# Reading a Binder Interface: Changes Against a Thioredoxin

The target is thioredoxin from *Thermosphaera aggregans*.

Target sequence: MYELNSREEFERALTANELVIIEYYYPGSKESSILSETIKELEKHIDPNIFVCKVNALREDITGEKLSPTPLIRVYYKGAMIFEQKGVFENLDLNVQVLRRGIRSTLASKGVKIRV

Starting binder sequence: MYWLEFVAPSDDDDVLDDFEAAVLAKYGLIVSRHSGGRLSLVVTADQRDEVIAFAESFGFRWRPDPDPDLLQ

Co-folded model of the target and the binder:
């Protein structure tokens, strides 16, 4: 999974890609590790043109915001956030199914036809 | 488990933040935010009716899920 290491990379990820999934992780967090594994499994099912990446949530200089110490996933369409989930279930398969259903629901509401 | 979806009375971040914090504090539930002021939750069967009522007390409108079984 590509890691965003600068504000410029973060902004380019949003402007250069139609759909972006960003994991906001906390180093050493068990929940972030579960979320990372969840996203690796999710990648097997989604359109390969979706840009999947991660960012250290403690790097306010990159994200532009101060985040709570909870791992989070956001989905951006044409640079706008369309889906956000804070936290993760312990069960990997449940996490994947919840994310797929949630992302599909928000894409459908916007009339976006991208496989998830 | 059950997928629940709600429409907030506004897409104001404060409204969404208040509900998200309250439902986490009371039920320990994870909330997903969708664009357009919508939220979703995954609940157990015995929480379902109570959580719907709780969300409605915040002014959220329940959207009945055409597939009530989670992840089917």
């Amino acid at each position: 999974m590509y890691e965003l290491n600068s504000r410029e990379e973060f902004e380019r990820a949003l402007t250069a890609n139609e759909l972006v999934i960003i994991e906001y992780y906390y180093p050493g967090s068990k929940e972030s590790s579960i979320l990372s594994e969840t996203i690796k499994e999710l990648e097997k099912h989604i359109d390969p043109n979706i840009f999947v990446c991660k960012v250290n949530a403690l790097r306010e200089d990159i994200t532009g915001e101060k985040l709570s110490p909870t791992p989070l996933i956001r989905v951006y369409y044409k640079g706008a956030m369309i889906f956000e989930q804070k936290g993760v279930f312990e069960n990997l398969d449940l996490n994947v199914q919840v994310l797929r259903r949630g992302i599909r629901s928000t894409l459908a509401s916007k009339g976006v036809k991208i496989r998830v | 488990m059950y997928w629940l979806e709600f429409v907030a009375p506004s897409d104001d971040d404060d409204v969404l933040d208040d509900f998200e914090a309250a439902v986490l504090a009371k039920y320990g539930l994870i909330v997903s935010r969708h664009s357009g002021g919508r939220l979703s939750l995954v609940v157990t069967a015995d929480q379902r009716d109570e959580v719907i009522a709780f969300a409605e007390s915040f002014g959220f409108r329940w959207r009945p899920d055409p597939d009530p079984d989670l992840l089917q």

Every structure and every binding outcome described here was computed, not measured, so experiments might tell a different story.

## Helix 1, strand 1 and strand 2

The first design paired E20D, in the binder's helix 1, with H34F, in its strand 2. The modeled complex suggested that the pair, versus the incumbent (the best design so far, here the starting binder), loosened binding to the target. E20 had formed a salt bridge with the target's K86; D20 scarcely reached it, though the binder's D17 bridged to K86 instead. H34 had lain against the target's F83, G102 and T106, while F34 lay against F83, G102 and S105. Phenylalanine cannot hydrogen bond through its side chain as histidine can, which may have mattered, but the two changes were not separated. The incumbent stayed.

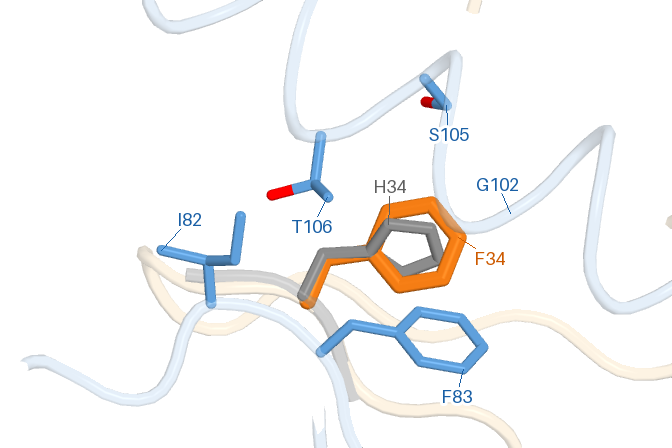
H34F in close-up, with the old side chain gray, the new one orange and the target's I82, F83, G102, S105 and T106 blue. Here and below, any dashes link polar atoms that lie close in one sampled model; the text goes by what most predictions agree on, which may be fewer bonds.

The next design combined M1W, at the start of the binder, with E5H, in strand 1. With these changes, the predicted hold of the binder on the target loosened. W1 rested against the target's L94, which M1 had only grazed, and H5 stayed as loosely placed beside S105 as E5 had been. The contacts therefore do not explain the result, and the incumbent was kept.

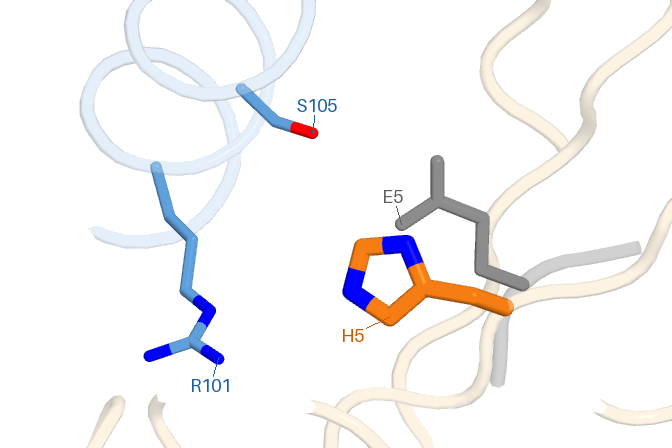
E5H, shown with the target's R101 and S105.

Two neighbors on the strand 2 side came next: R33E and S35R. Introducing them into the binder decreased its predicted affinity for the target. R33 had paired with the target's E84 through both backbone hydrogen bonding and a salt bridge. E33 kept the backbone pairing but set a negative charge near another. S35 had hydrogen bonded to T106; R35 lost that bond and gained one to the backbone of M81, but sat near the positive K110. Its backbone pairing with I82 survived. Like charges at both positions probably hurt, though the shares of the two changes are unknown. The incumbent remained unchanged.

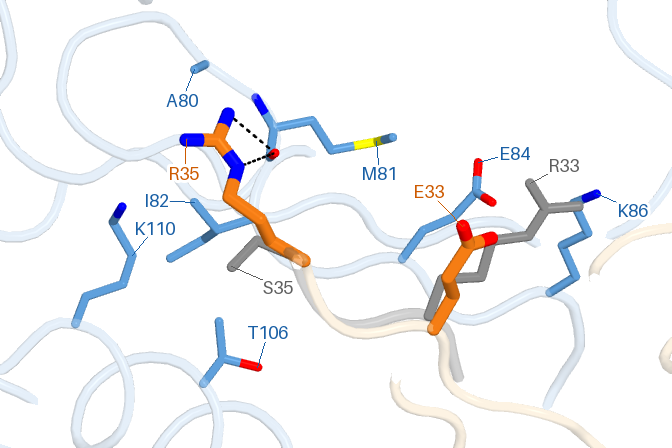
S35R and R33E, shown with the target's A80, M81, I82, E84, K86, T106 and K110.

H34N was then tried alone in strand 2. The modeled complex suggested that H34N, versus the incumbent, loosened binding to the target. H34 had covered F83, G102 and T106; N34 touched only T106 among them. The salt bridge between the binder's R33 and the target's E84 also disappeared. Asparagine is smaller and has no ring, so it likely covered too little of this surface. Histidine stayed in the incumbent.

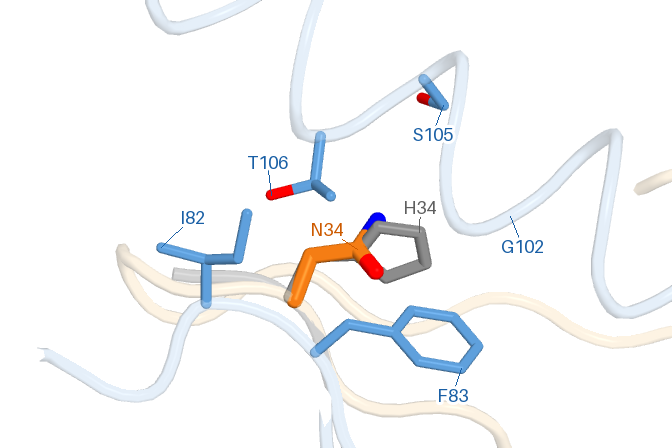
H34N, shown with the target's I82, F83, G102, S105 and T106.

## Strand 1, strand 3 and the nearby loops

W3I, in strand 1, was joined with V42I, in strand 3. With both changes, the predicted hold of the binder on the target loosened. W3 had rested against V98, R101 and G102, whereas I3 met Q97 and V98. V42 had touched V98, whereas I42 met F89 and L94. The whole binder shifted, and contacts from E20 to K86 and from I30 to Q85 and V88 were lost. Isoleucine offers much less surface than tryptophan, a plausible cause at position 3, but the pair cannot be untangled. The incumbent stood.

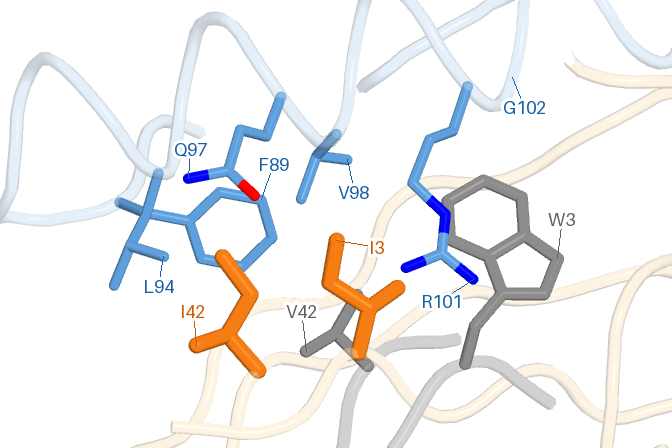
W3I and V42I, shown with the target's F89, L94, Q97, V98, R101 and G102.

I30L changed a loop residue just before strand 2. Introducing it into the binder left its predicted affinity for the target about the same. I30 had nestled against Q85, G87, V88 and F89, and L30 kept all but Q85. Elsewhere, S35 lost its hydrogen bond to T106, while the backbone of D67 gained one to R101. The two side chains are similar in size and greasiness, which probably accounts for the small effect. I30 was retained.

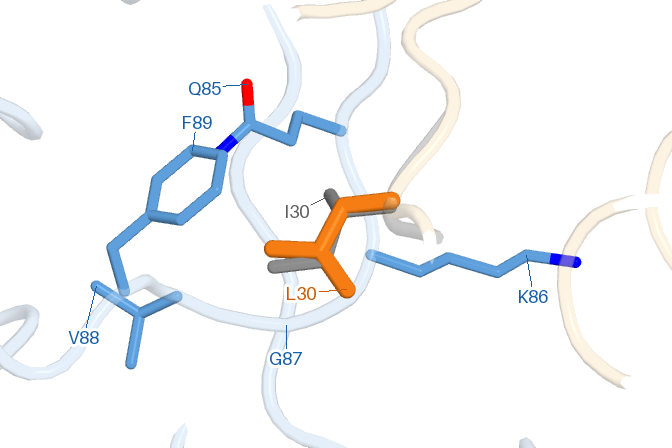
I30L, shown with the target's Q85, K86, G87, V88 and F89.

W3M, in strand 1, was paired with L71N, in the C-terminal tail. The modeled complex suggested that the two, versus the incumbent, loosened binding to the target. M3 kept only the R101 part of tryptophan's contacts. L71 had rested against L94, Q97 and V98, but N71 merely brushed R104. The bridge from R33 to E84 was lost too. Asparagine's polar side chain is probably a poor match for L94 and V98, though W3M may have done equal harm. Neither change was carried forward.

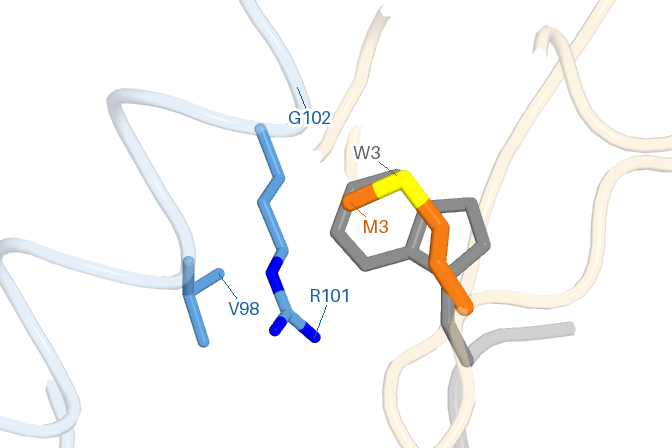
W3M, shown with the target's V98, R101 and G102.

V42E placed a charge in strand 3. With V42E, the predicted hold of the binder on the target loosened, even though the new side chain made more contacts than the old. E42 still touched V98 and added a salt bridge with R101. Meanwhile W3 moved off V98 and onto S105, and D17 replaced E20 as the partner of K86. Placing a charge against nonpolar V98 may have cost more than the new bridge returned. V42 stayed.

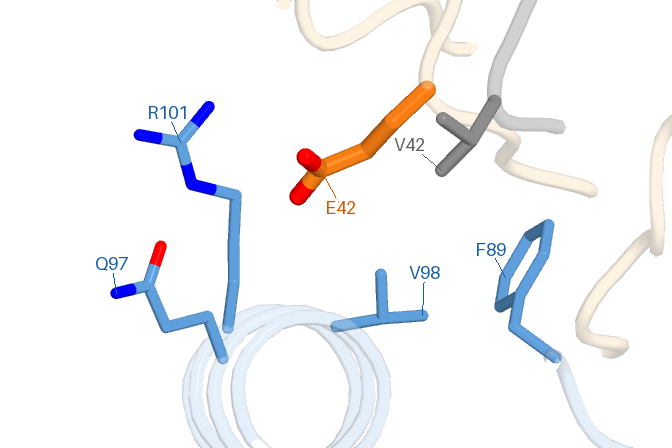
V42E, shown with the target's F89, Q97, V98 and R101.

R38T, also in strand 3, replaced a long charged side chain with a short polar one. Introducing it into the binder left its predicted affinity for the target about the same. R38 had hydrogen bonded to S109; T38 made no lasting contact. That bond was probably worth little in this setting. The incumbent kept R38.

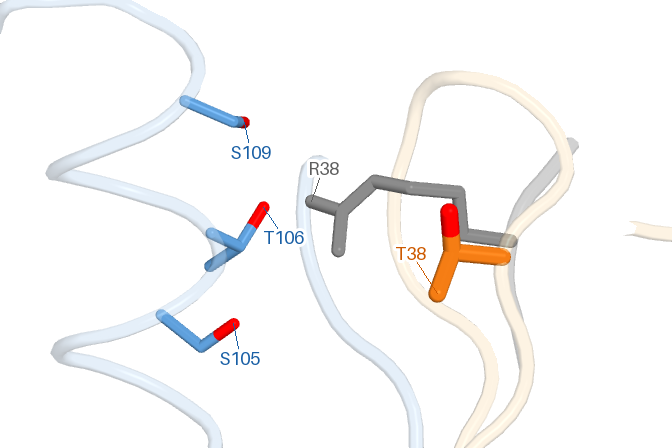
R38T, shown with the target's S105, T106 and S109.

## Strand 2 and strand 3, with the strand 1 edge

S32E changed a small residue in strand 2. The modeled complex suggested that S32E, versus the incumbent, greatly loosened binding to the target. S32 had touched F83 and hydrogen bonded to Q85. For E32 the model could not settle on a reliable placement, so there are no new contacts to interpret. A bulkier, charged side chain may simply not suit the spot that serine filled. S32 was kept.

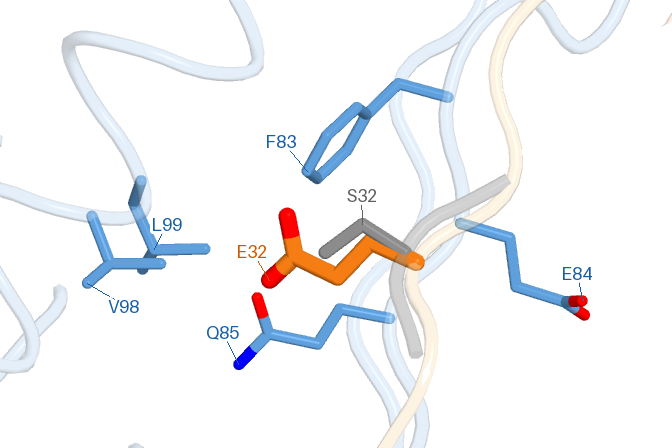
S32E, laid onto the earlier design's pose, with the target's F83, E84, Q85, V98 and L99.

W3H, in strand 1, came with L70M, in the C-terminal tail. With these changes, the predicted hold of the binder on the target loosened. H3 met only R101, giving up V98 and G102. Position 70 made no lasting contact before or after, and S35 lost its hydrogen bond to T106. Histidine's smaller ring probably covered too little, although L70M was not tested apart from it. The incumbent held.

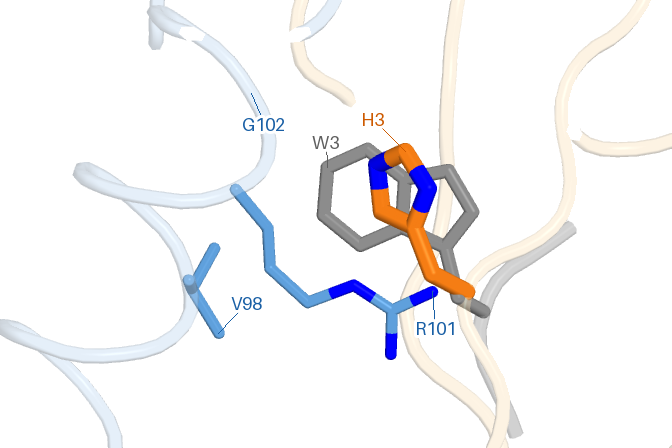
W3H, shown with the target's V98, R101 and G102.

E5D, in strand 1, was combined with R38N, in strand 3. Introducing them into the binder decreased its predicted affinity for the target. D5 lost the slight touch E5 had on S105, N38 lost the hydrogen bond to S109, and S35 again lost its bond to T106. Since R38T had given up the S109 bond at little predicted cost, that loss alone is a weak explanation. Aspartate's shorter reach may have contributed. Both original residues stayed.

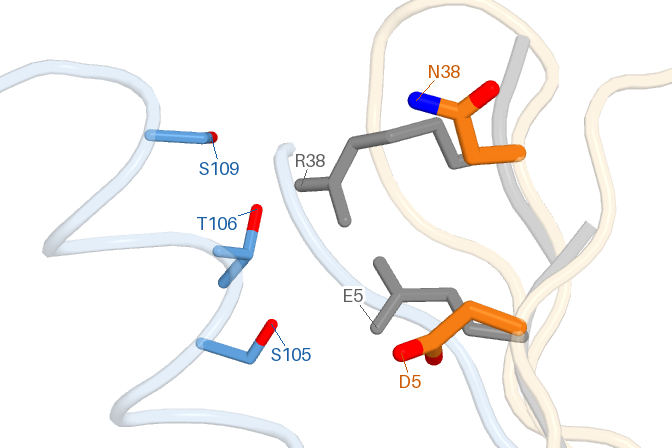
R38N and E5D, shown with the target's S105, T106 and S109.

S32K put a long positive side chain where S32E had put a negative one. The modeled complex suggested that S32K, versus the incumbent, loosened binding to the target. K32 lay against F83, Q85 and V98, a broader footprint than serine's, but the hydrogen bond to Q85 was gone. S35 lost its bond to T106, while H34 gained one there in place of its packing. As with glutamate, size and charge together seem a poor fit. S32 remained.

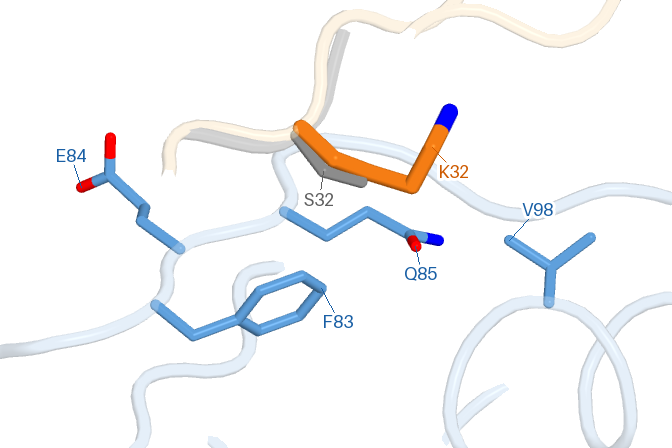
S32K, shown with the target's F83, E84, Q85 and V98.

R38Y returned to strand 3 with an aromatic residue. With R38Y, the predicted hold of the binder on the target tightened greatly. In place of arginine's bond to S109, Y38 hydrogen bonded to S105 and to the backbone of S105 and T106. H34 gained a hydrogen bond to T106, D17 a salt bridge with K86, and the backbone of D67 a bond to R101. These came despite the loss of W3's contact with V98 and S35's bond to T106. Tyrosine probably suits the site because it can hydrogen bond without carrying a charge. R38Y was carried forward, making this design the new incumbent.

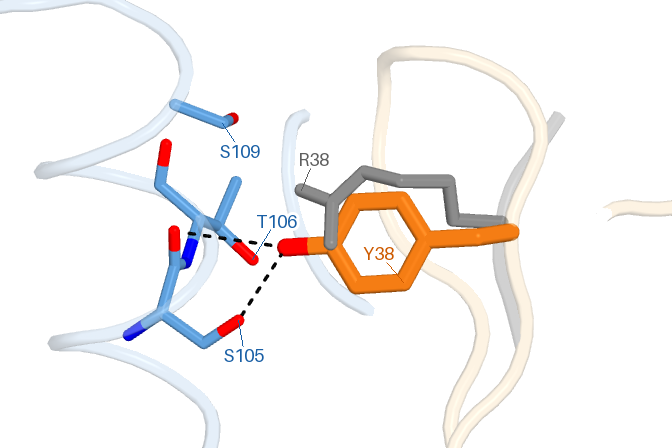
R38Y, shown with the target's S105, T106 and S109.

## The C-terminal tail and its surroundings

L24K, in helix 1, was paired with L71M, in the tail. Introducing them into the binder increased its predicted affinity for the target. Position 24 had no lasting contact either way. In the incumbent, L71 had only brushed Q97, while M71 lay against D93, L94 and Q97. D17's bridge to K86 and a backbone bond from D69 to R101 were lost. Methionine's long, flexible, nonpolar side chain may explain the broader contact, but L24K's share was never isolated. Both changes joined R38Y in the incumbent.

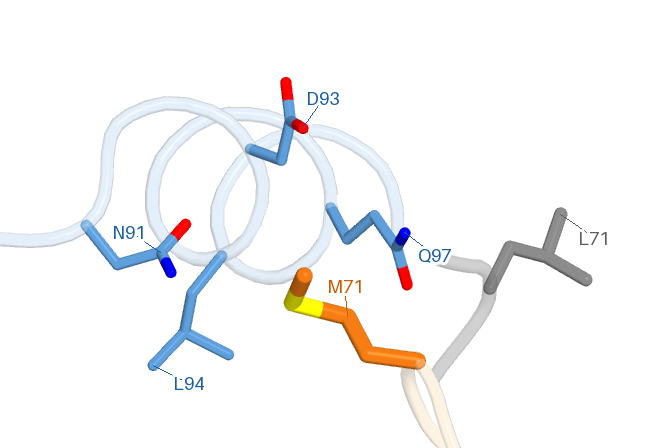
L71M, with the old binder laid onto the new pose and the target's N91, D93, L94 and Q97.

E5S, in strand 1, was then joined with R33K, in strand 2. The modeled complex suggested that the pair, versus the incumbent, loosened binding to the target. E5 now hydrogen bonded to S105, and S5 lost that bond. K33 kept the backbone pairing with E84 and even gained a salt bridge to it. M1 left L94, and L70 left R101. Serine is probably too short to replace glutamate's contact, though R33K was not tested alone. The incumbent was unchanged.

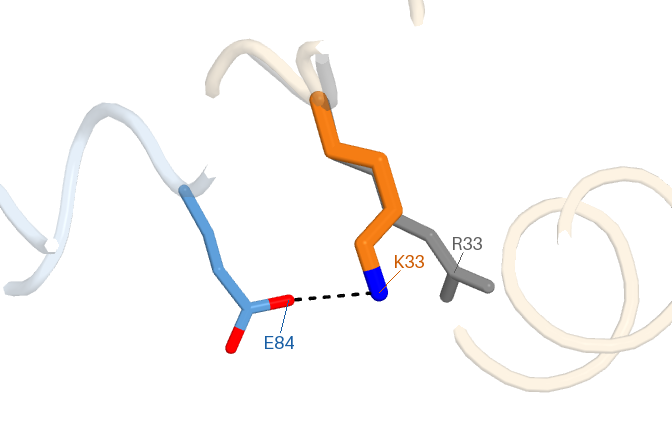
R33K, shown with the target's E84.

Y38R put arginine back into strand 3 of the improved binder. With Y38R, the predicted hold of the binder on the target loosened. R38 hydrogen bonded to S105 and S109 but lost tyrosine's bonds to the backbone of S105 and T106. In the tail, M71 drew away from L94 and Q97. The lost backbone bonds are a likely part of the cause. Y38 stayed.

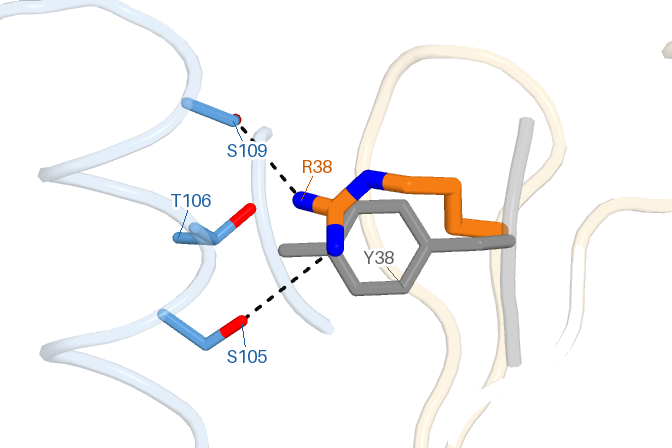
Y38R, shown with the target's S105, T106 and S109.

E20Q, in helix 1, accompanied L70Y, in the tail. Introducing them into the binder decreased its predicted affinity for the target. Position 20 hardly met K86 before or after. L70 had rested against Q97, V98 and R101; Y70 kept only R101, and M71 lost L94. Tyrosine's bulkier, more polar side chain may fit less well beside V98, but the changes were made together. Neither was kept.

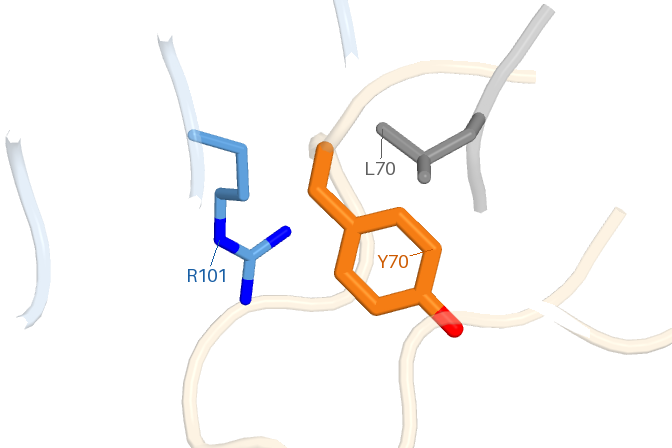
L70Y, with the old binder laid onto the new pose and the target's R101.

E20L, in helix 1, was combined with M71I, in the tail. The modeled complex suggested that the two, versus the incumbent, loosened binding to the target. L20 lost even the faint touch on K86. I71 kept Q97 but lost D93 and L94, and M1 also left L94. Isoleucine is shorter than methionine and probably could not reach as far, though E20L may have contributed. The incumbent stood.

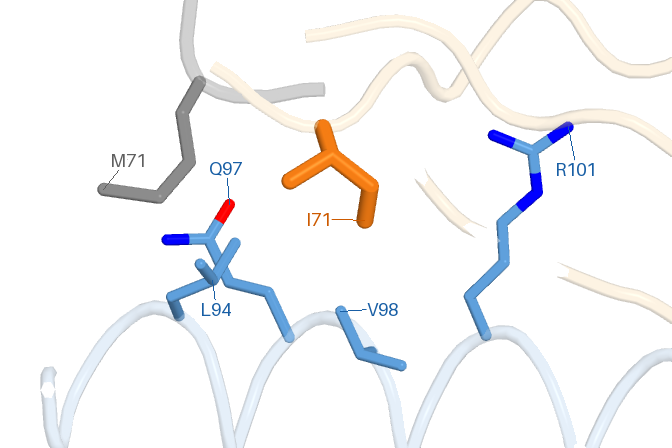
M71I, with the old binder laid onto the new pose and the target's L94, Q97, V98 and R101.

## The complete interface

The best design overall was the starting binder with L24K, R38Y and L71M, and its predicted binding was far stronger than the start's.

Final binder sequence: MYWLEFVAPSDDDDVLDDFEAAVKAKYGLIVSRHSGGYLSLVVTADQRDEVIAFAESFGFRWRPDPDPDLMQ

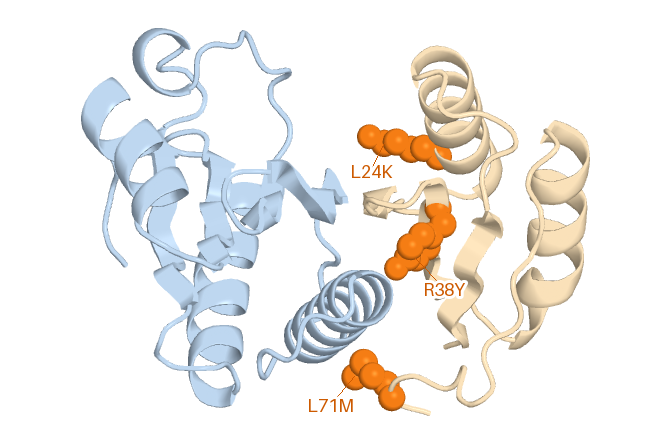
The whole final complex, with the target pale blue, the binder pale orange and the side chains that differ from the start as orange spheres.

What this target wants, as far as the predictions go, is a binder edge that pairs with its strand and side chains matched to the helix surface beside it. Position 38 gave the clearest lesson: tyrosine, bonding to S105 and the backbone of S105 and T106, was favored over arginine, while threonine did no better than arginine in the original binder.

In strand 2, the predictions favor a small polar serine at 32, beside F83 and Q85, and disfavor long charged side chains of either sign. At 34 they favor histidine, which combines a ring with hydrogen bonding; asparagine did worse alone, and phenylalanine did worse in a pair. Positions 33 and 35 pair through their backbones with E84 and I82. Negative charge at 33 and positive charge at 35 are best avoided, though those were tested only together.

Around V98 and R101, the predictions favor a broad tryptophan at 3 and a nonpolar valine at 42, where glutamate did worse. Every replacement for W3 came with a second change, so its case is strong but not isolated. I30 fills a greasy site by V88 and F89 that tolerates leucine. In the tail, leucine at 70 and a long, flexible methionine at 71 look best, and polar asparagine at 71 looks unwise, again with the doubt that paired changes leave. Glutamate at 5 is worth keeping for S105 with the same caution, while the need at position 20 remains unsettled.